How can a nanobody cover exposed hydrocarbon when charged side chains lie all around it? That is the problem posed by transcription and mRNA export factor ENY2 from Macrostomum lignano, whose helices mix greasy and charged residues and lead into an acidic tail. All structures and binding outcomes here are computed, and none has been tested by experiment.

Target sequence: MSSSDRNIDRKCDEVRSKIEAKLQASGEQDRIRRHIRAALNSSGWMDEVKSQCRDLIRAKGVEYCTVEEIVEAVLPQARERVPKELKQEVLDLLWKFVDTHDIGLGDDC

Starting nanobody: QVQLVESGGGLVQPGGSLRLSCAASGISLFALPPGWYRQAPGKQRELVARSLGGGSPKYADSVKGRFTISRDNDKSTVYLQMNSLKPEDTAVYYCNIFYFEVLTFSFDFSWGQGTQVTVSS

Predicted starting complex, target first:
């Protein structure tokens, strides 16, 4: 990776930090987090994730499982099971936020 | 895991056109405006075009009026239409996606592997 690539990565990190700070300061971060949590709970997502965790522990034995190993094994499927409608809904909210607050992403990243 | 696949590059004569595509997998959609960058031999990687939410896309001065960025959210694909190509447009073109992960509530970046565009008579 060239020095030019590291400069671009730093600029992208600055844009990420700016968005996160504005989301937090506006209260929109908390609002979106609550929406995600409610939607995942109502979709049955948590129950499916718990079932996958139990199956993994049963297969490997509790004495051979660490939290990190369970997360690594379960996380890809947990991501796949997030409802597509929820992903789209959250993306629409974030896009509107970025647009409304004129964050200026084009120059920085 | 996010994966990006660029396509559409190749060899073209000056004045010709190419359409680059960047298809994303492993995520549902782009969180923030995607962009195209390019790197010519011996030069730094530079922004070519970036889609903006409600505003006009941003373009490098050297490509304004000739290149057009667009996207299709249903296909998770970003496009770069390149018209009136010049030898100085010769470079490896990279797409960049600034995406959002719902479960961790976090933003991150991903780059494609690049597609070669060569403009020569």
């Amino acid at each position: 990776m060239s020095s030019s690539d590291r400069n671009i990565d730093r600029k992208c990190d600055e844009v990420r930090s700016k968005i996160e700070a504005k989301l937090q300061a506006s209260g929109e971060q908390d609002r979106i987090r609550r929406h995600i949590r409610a939607a995942l709970n109502s979709s049955g997502w948590m129950d499916e994730v718990k079932s996958q965790c139990r199956d993994l522990i049963r297969a490997k034995g509790v004495e051979y499982c660490t939290v990190e190993e369970i997360v690594e094994a379960v996380l890809p499927q947990a991501r796949e099971r997030v409802p597509k409608e929820l992903k789209q809904e959250v993306l629409d909210l974030l896009w509107k936020f970025v647009d409304t607050h004129d964050i200026g992403l084009g120059d920085d990243c | 895991q996010v994966q990006l696949v660029e396509s559409g590059g190749g060899l073209v004569q000056p004045g010709g056109s190419l359409r680059l595509s960047c298809a994303a997998s492993g995520i549902s959609l782009f969180a923030l405006p995607p962009g195209w960058y390019r790197q010519a031999p011996g030069k730094q990687r530079e922004l070519v075009a970036r889609s903006l939410g409600g505003g006009s896309p941003k373009y490098a001065d050297s490509v304004k009026g000739r290149f057009t960025i667009s996207r299709d959210n249903d296909k998770s694909t970003v496009y770069l239409q390149m018209n009136s190509l010049k030898p100085e447009d010769t470079a490896v073109y990279y797409c960049n996606i600034f995406y959002f992960e719902v479960l961790t509530f976090s933003f991150d970046f991903s780059w494609g592997q690049g597609t070669q565009v060569t403009v020569s008579s």

Numbering runs sequentially along each chain, without an antibody scheme. Mutations are always in the binder, and each mutant is built from and compared with the incumbent, the best design so far.

## Mutant 1

Binder P33, in CDR1, rests on target W95 and L105. Does P33Q push predicted affinity up or down?

Result: Up, and the mutant becomes the incumbent. Q33 keeps only the contact with target L105, but neighbouring binder L32 gains a backbone hydrogen bond to target W95. Removing proline's rigid ring may let the loop settle better.

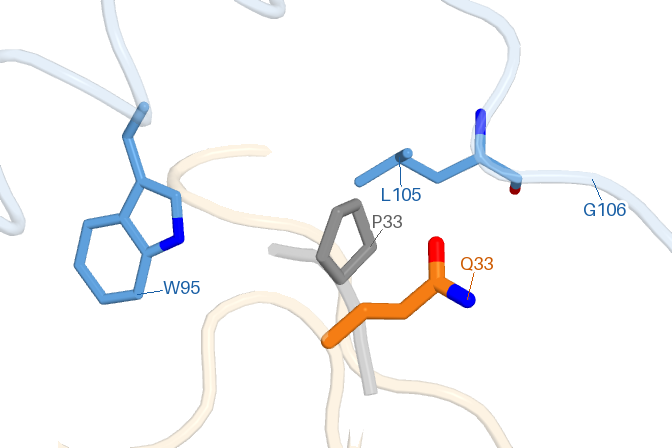
P33Q beside target W95, L105 and G106, with the old side chain gray, the new one orange and target residues blue. Only one of the repeated predictions is pictured each time, with dashes for its possible hydrogen bonds; the text goes by what most predictions agree on, which may be fewer bonds.

## Mutant 2

Binder L32 touches target L91 and L94, while R50 in CDR2 hydrogen-bonds to the target G106 backbone. Does L32M+R50Y hurt predicted binding?

Result: No, it is essentially unchanged, so the incumbent stays. M32 reproduces leucine's contacts, as a similarly sized hydrophobe might. Y50 lies against target G106 without the hydrogen bond.

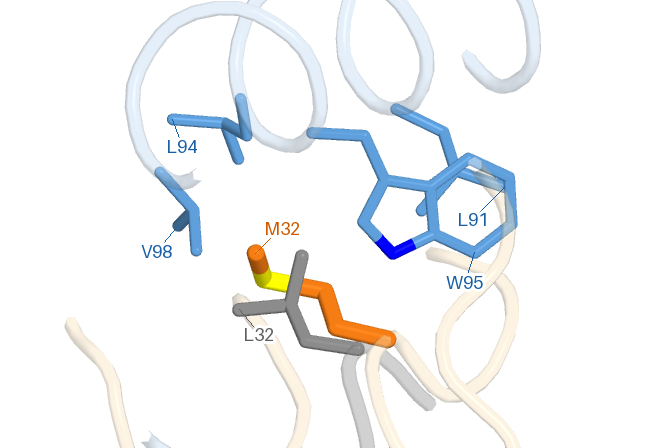
L32M near target L91, L94, W95 and V98.

## Mutant 3

In CDR3, binder F105 spans target Q29, I32, R33 and I36, and F109 covers target C12 and V15. Does F105L+F109Y improve on the incumbent's predicted binding?

Result: No, the two are on a par. Binder L105 reaches only target R33, while Y109 hydrogen-bonds to target D13. A loss and a gain may cancel, or both may be small.

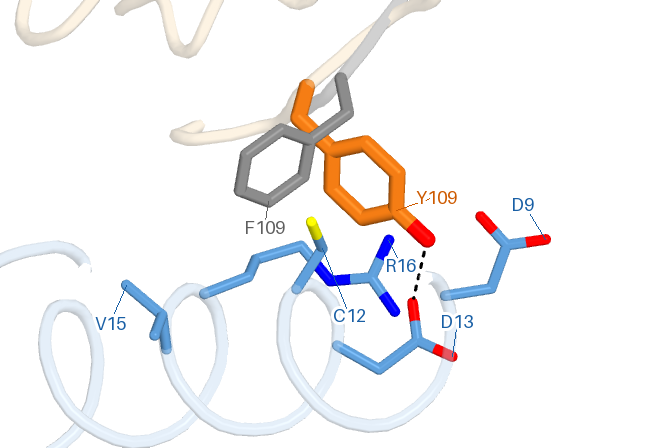
F109Y among target D9, C12, D13, V15 and R16.

## Mutant 4

Binder G26, in CDR1, grazes target R79. Claim: G26T is predicted to bind better than the incumbent. Agree or disagree?

Result: Disagree; it is about equal. T26 finds no lasting partner, suggesting that this position lies outside the working interface.

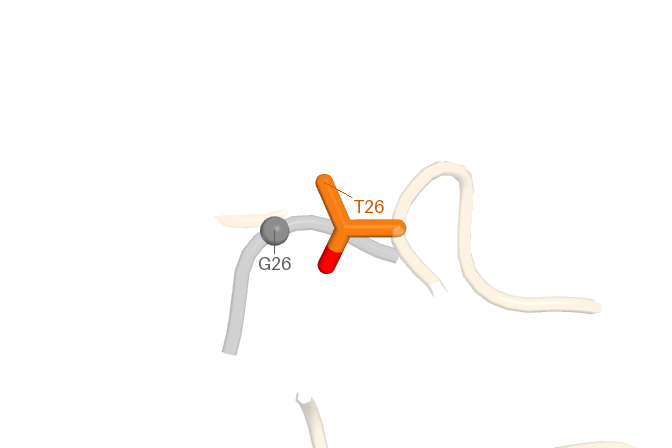
G26T, with no target residue near enough to draw.

## Mutant 5

Binder L29 touches target K87 and L91, and F107 lies across target R16, I19, E20, L23 and L94. R50 and F105 sit as before. Is L29N+R50S+F105L+F107L a predicted improvement?

Result: No, it is a step backward. N29 loses target L91, S50 loses its hold, binder L105 keeps only target R33, and L107 misses target L23 and L94. Reduced hydrophobic coverage is a plausible cause, though no single mutation can be blamed.

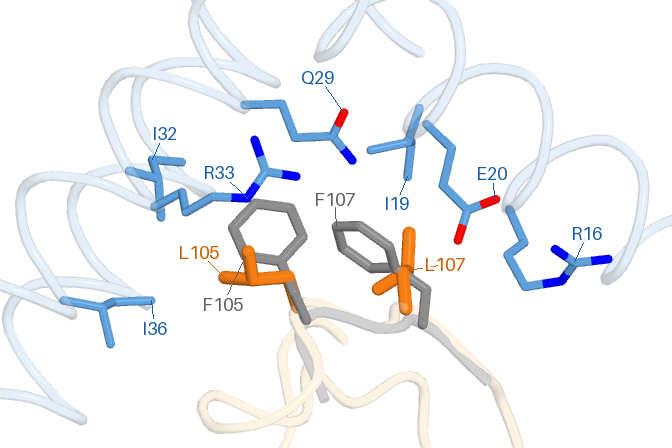
F107L and F105L near target R16, I19, E20, Q29, I32, R33 and I36.

## Mutant 6

Binder S28 touches target R79, E101 forms a salt bridge with it, and L103 nestles among target W45, A78, R79 and V82. R50 still bonds to the tail. A colleague expects S28F+R50H+E101Y+L103V to bind more poorly than the incumbent. Does the prediction agree?

Result: No, binding is comparable. Y101 and V103 disengage, but F28 reaches target L40, W45 and V82, and H50 bonds to the target C109 backbone. CDR1 seems to compensate by taking over the patch that CDR3 vacates.

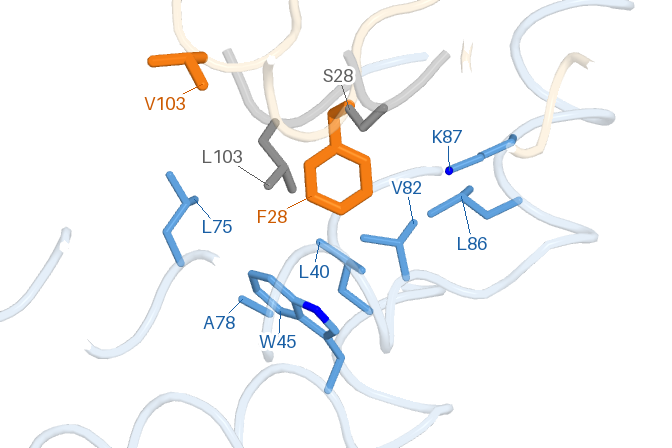
S28F and L103V near target L40, W45, L75, A78 and V82.

## Mutant 7

Binder F107 covers target I19 and its neighbours, and binder D108 pairs with target R16. Which way does F107Y+D108H move predicted affinity?

Result: Down. Y107 loses target I19, and H108 only brushes target R16. The cost could come from placing a hydroxyl in greasy surroundings, from breaking the salt bridge, or from both.

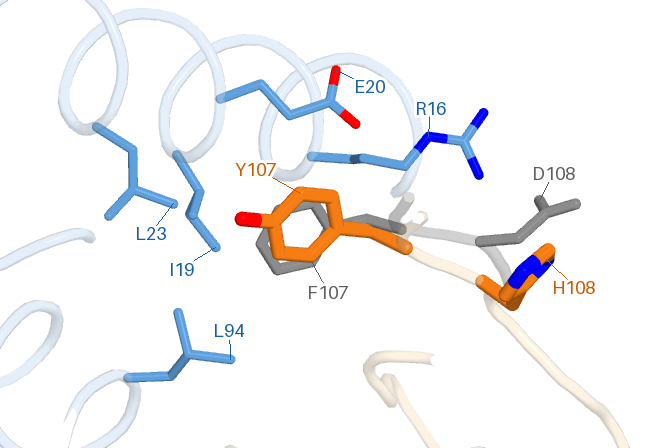
F107Y and D108H beside target R16, I19, E20, L23 and L94.

## Mutant 8

Binder D108 has its salt bridge to target R16 in the incumbent. Does D108Q alone hurt predicted binding?

Result: No, it is essentially unchanged, although Q108 hardly reaches the arginine. The bridge appears dispensable, which casts suspicion on F107Y in the previous mutant, though histidine may carry a cost that glutamine does not.

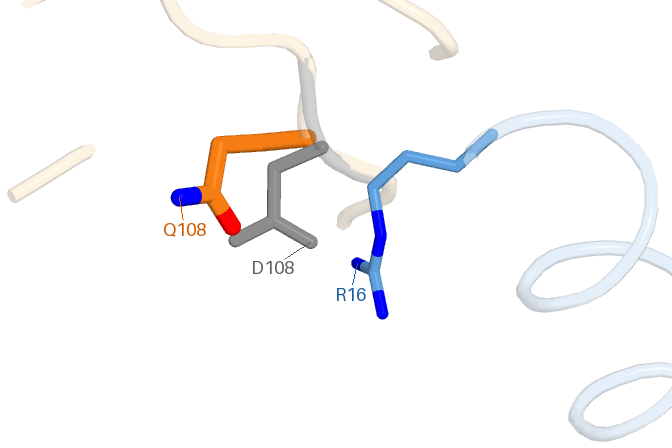
D108Q next to target R16.

## Mutant 9

Binder F105 lies along target Q29, I32, R33 and I36. Compared with the incumbent, does F105L alone have improved predicted binding?

Result: No, it is on a par. The leucine retains only target R33, while binder F107 gains a backbone hydrogen bond to target E20. In this background, the ring's wider reach seems expendable.

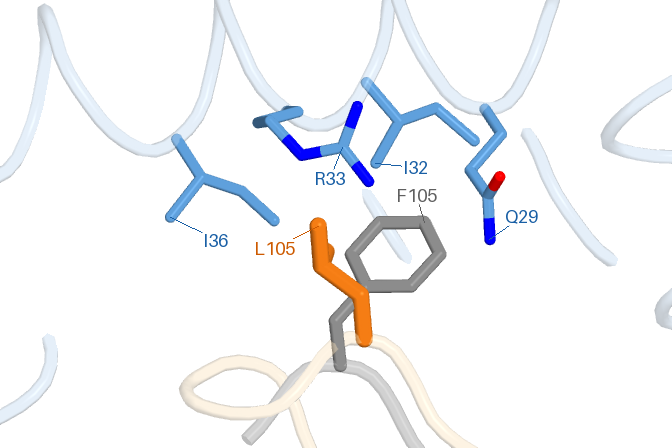
F105L facing target Q29, I32, R33 and I36.

## Mutant 10

Binder L32 contacts target L91 and L94, and its backbone bonds to target W95. Claim: L32A is a better binder in the model. Agree or disagree?

Result: Disagree; it is predicted to bind worse. A32 merely skims target Q88 and L91, the binder shifts, and its L29 loses target K87 and L91. Since methionine was tolerated, this position probably needs hydrophobic bulk to seat CDR1.

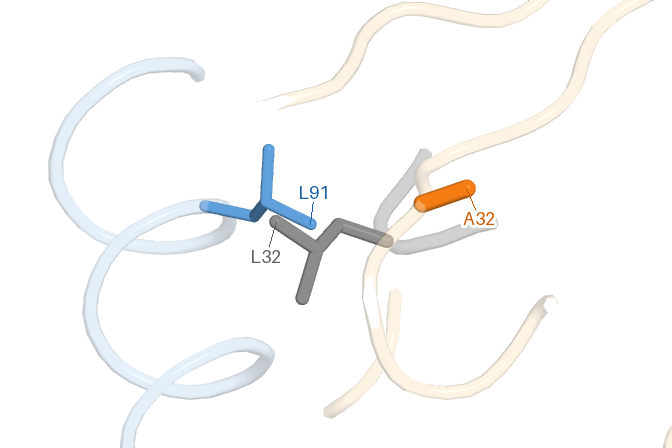
L32A near target L91, with the old binder laid onto the new pose.

## Mutant 11

Binder F109 rests on target C12 and V15. Is F109E a predicted improvement over the incumbent?

Result: No, it is a step backward. E109 still touches target C12 but brings its negative charge close to target D9 and D13. Repulsion, together with loss of the ring, is the likely reason.

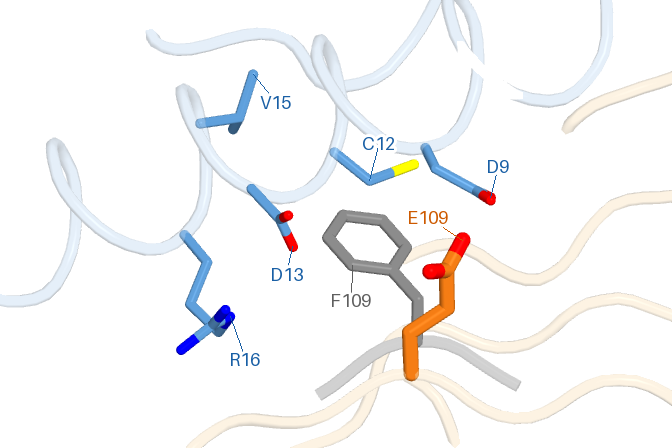
F109E among target D9, C12, D13, V15 and R16.

## Mutant 12

Binder S28 touches target R79, and K58 pairs with target D107. Binder F98 covers target V15, R16 and I19, beside F109 on target C12 and V15. Is a colleague right that S28W+K58H+F98G+F109V has poorer predicted binding?

Result: Yes. The binder docks differently, with H58 on target I8, G98 lacking a partner, and W28 and V109 scarcely engaged. Stripping two rings from one target helix may be responsible, but the mutations are not separated.

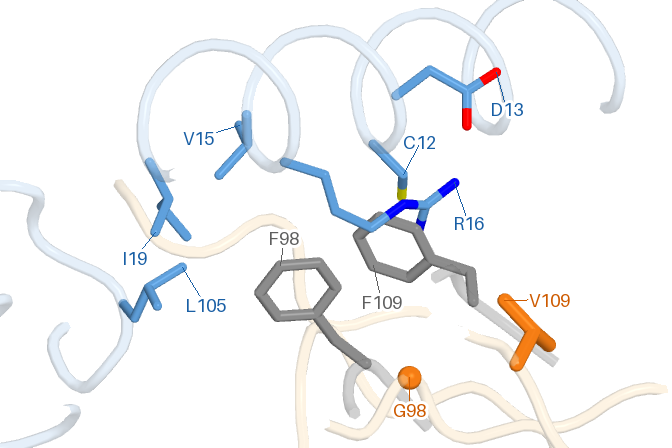
F109V and F98G near target C12, D13, V15, R16, I19 and L105.

## Mutant 13

Binder S28 meets target R79, and L32 meets target L91 and L94. F105 and F109 hold their helical patches. Does S28D+L32T+F105L+F109Y send predicted affinity up or down?

Result: Down, by a large margin. The pose shifts and T32 barely reaches target L91, although D28 pairs with target K87 and Y109 bonds to target D9 and D13. F105L+F109Y was neutral earlier, so suspicion falls on CDR1, where L32T echoes the loss of bulk in L32A. S28D may also contribute.

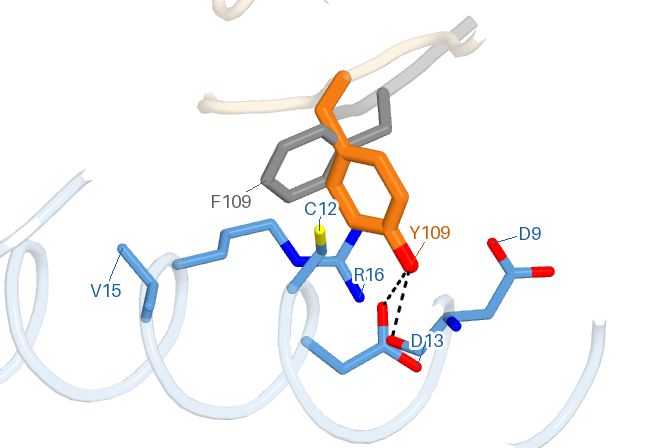
F109Y beside target D9, C12, D13, V15 and R16.

## Mutant 14

Binder G54, in CDR2, has no stable partner, while F98 covers target V15, R16 and I19. Does G54S+F98L hurt predicted binding?

Result: No, it helps, and both mutations enter the new incumbent. S54 hydrogen-bonds to target D99 through backbone and side chain, and binder L52 gains target V98 and I103. L98 keeps only target R16. Better CDR2 seating may explain the gain, but neither mutation is tested alone.

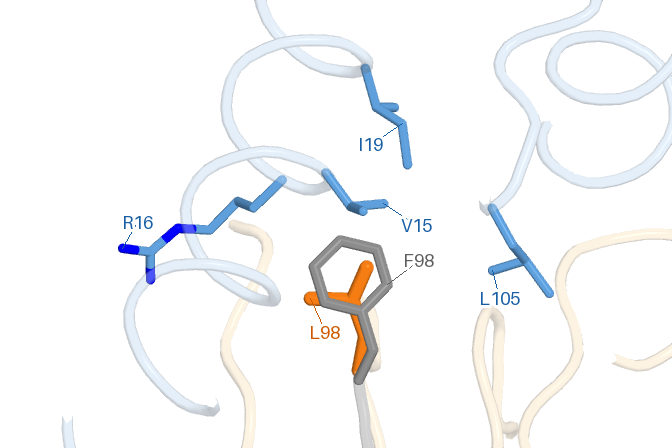
F98L near target V15, R16, I19 and L105.

## Mutant 15

Binder F109 now touches target D9, C12 and D13. Does F109Y improve predicted binding over the new incumbent?

Result: No, it is on a par. Y109 bonds to the target C12 backbone and touches target C109, while binder Q33 and E101 lose packing contacts. Either aromatic ring seems acceptable.

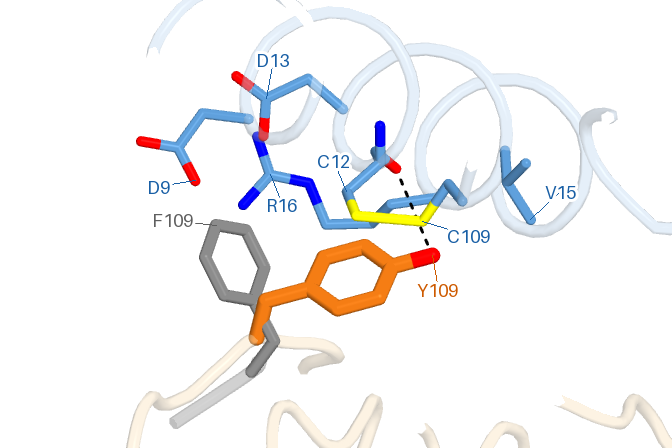
F109Y near target D9, C12, D13, R16 and C109.

## Mutant 16

Binder L98 touches target R16, and F100 sits against target I36, V90 and L94. Claim: L98W+F100W is predicted to beat the incumbent. Agree or disagree?

Result: Disagree; it comes out worse. W98 spreads over target C12, V15, R16, L105 and C109, but W100 trades target I36 and V90 for L23. The binder shifts, and its framework residues Y37 and R45 lose contacts near the target's N-terminus. Two enlarged rings may be more than this arrangement can hold.

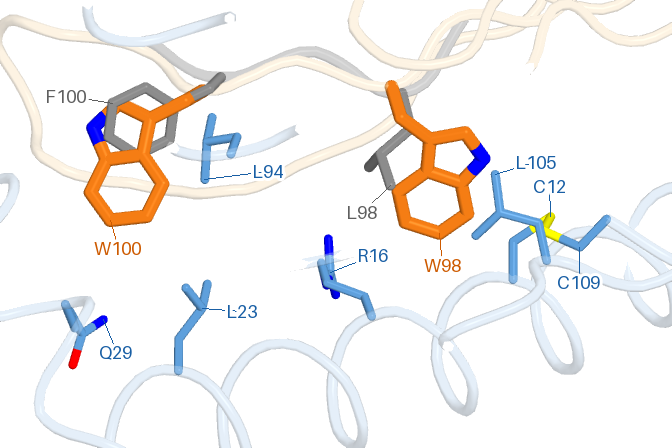
F100W and L98W among target C12, R16, L23, L94, L105 and C109.

## Mutant 17

Binder Q33 touches target L105, L52 covers target V98, I103 and L105, and S54 bonds to target D99. F105 retains its patch. Is Q33V+L52T+S54D+F105L an improvement in the model?

Result: No, predicted binding declines. V33 and T52 reach only target L105, binder L105 reaches only target R33, and D54 faces the like charge of target D99. Repulsion and thinner packing probably share the blame.

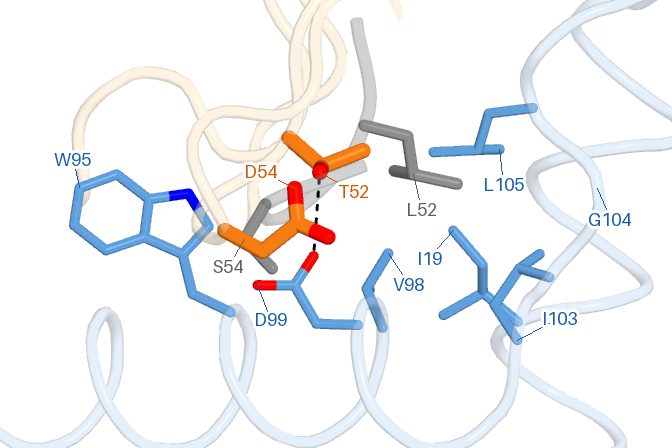
L52T and S54D near target W95, V98, D99, I103 and L105.

## Mutant 18

Binder F105 still spans target Q29, I32, R33 and I36. A colleague thinks that F105L alone weakens this incumbent's predicted binding. Is that so?

Result: Yes, the model agrees. The leucine again keeps only target R33. The same loss was tolerated in mutant 9, so the ring's value seems to depend on the background, for reasons the contacts leave unclear.

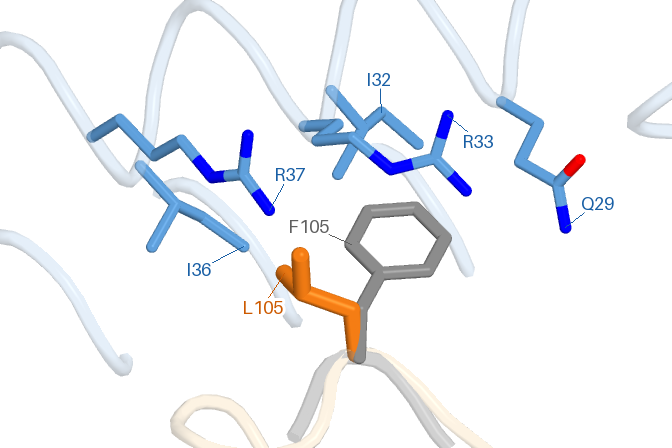
F105L facing target Q29, I32, R33, I36 and R37.

## Mutant 19

Binder A31 grazes target L91, and G53 skims target W95, V98 and D99. L98 touches target R16, and F109 meets target D9, C12 and D13. Does A31G+G53P+L98W+F109Y push predicted affinity up or down?

Result: Up, and all four mutations are kept. In a shifted pose, the G31 backbone bonds to target W95, while P53 has no lasting contact. W98 bridges target C12, V15 and R16 to the tail's L105 and C109, bonding to the C109 backbone. Y109 bonds to target D9 and D13. No mutation can claim sole credit, but W98 appearing in a gain makes F100W the likelier culprit in mutant 16.

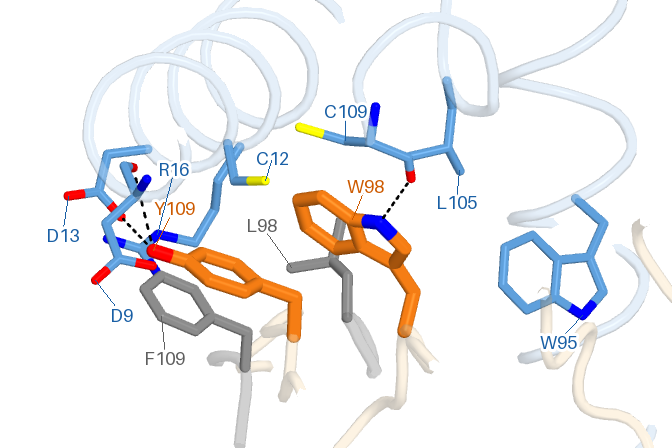
L98W and F109Y among target D9, C12, D13, R16, W95, L105 and C109.

## What the target wants

The best design is mutant 19, which carries A31G+P33Q+G53P+G54S+F98W+F109Y relative to the start. It is predicted to bind far better than the starting nanobody, with a confidently modelled interface.

Final sequence: QVQLVESGGGLVQPGGSLRLSCAASGISLFGLQPGWYRQAPGKQRELVARSLPSGSPKYADSVKGRFTISRDNDKSTVYLQMNSLKPEDTAVYYCNIWYFEVLTFSFDYSWGQGTQVTVSS

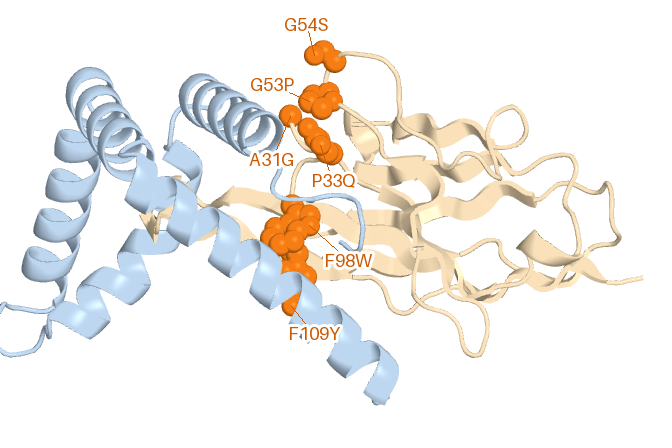
The final complex, with the target pale blue, the binder pale orange and side chains that differ from the start as orange spheres.

The predictions favor a hydrophobic CDR3 spread across the target's helices. Phenylalanine suits binder 100 against target V90 and L94, binder 105 against target I32 and I36, and binder 107 against target I19. Binder L103 covers the target W45 patch, although another loop can apparently take its place. Binder 109 favors an aromatic ring over target C12, and tryptophan at 98 can, in suitable company, link that helix to the tail.

In CDR1, the predictions favor leucine or methionine at 32 against target L91, and glutamine over proline at 33. Hydrogen bonds to target W95 and D99 accompany the gains, whereas the salt bridge from binder 108 appears optional.

They disfavor small side chains at binder 32 and acids facing target acids, as at 109 and probably 54. Replacing F100, F105 or F107 is also risky, although only F105 was tested alone, and its importance varied with the rest of the design.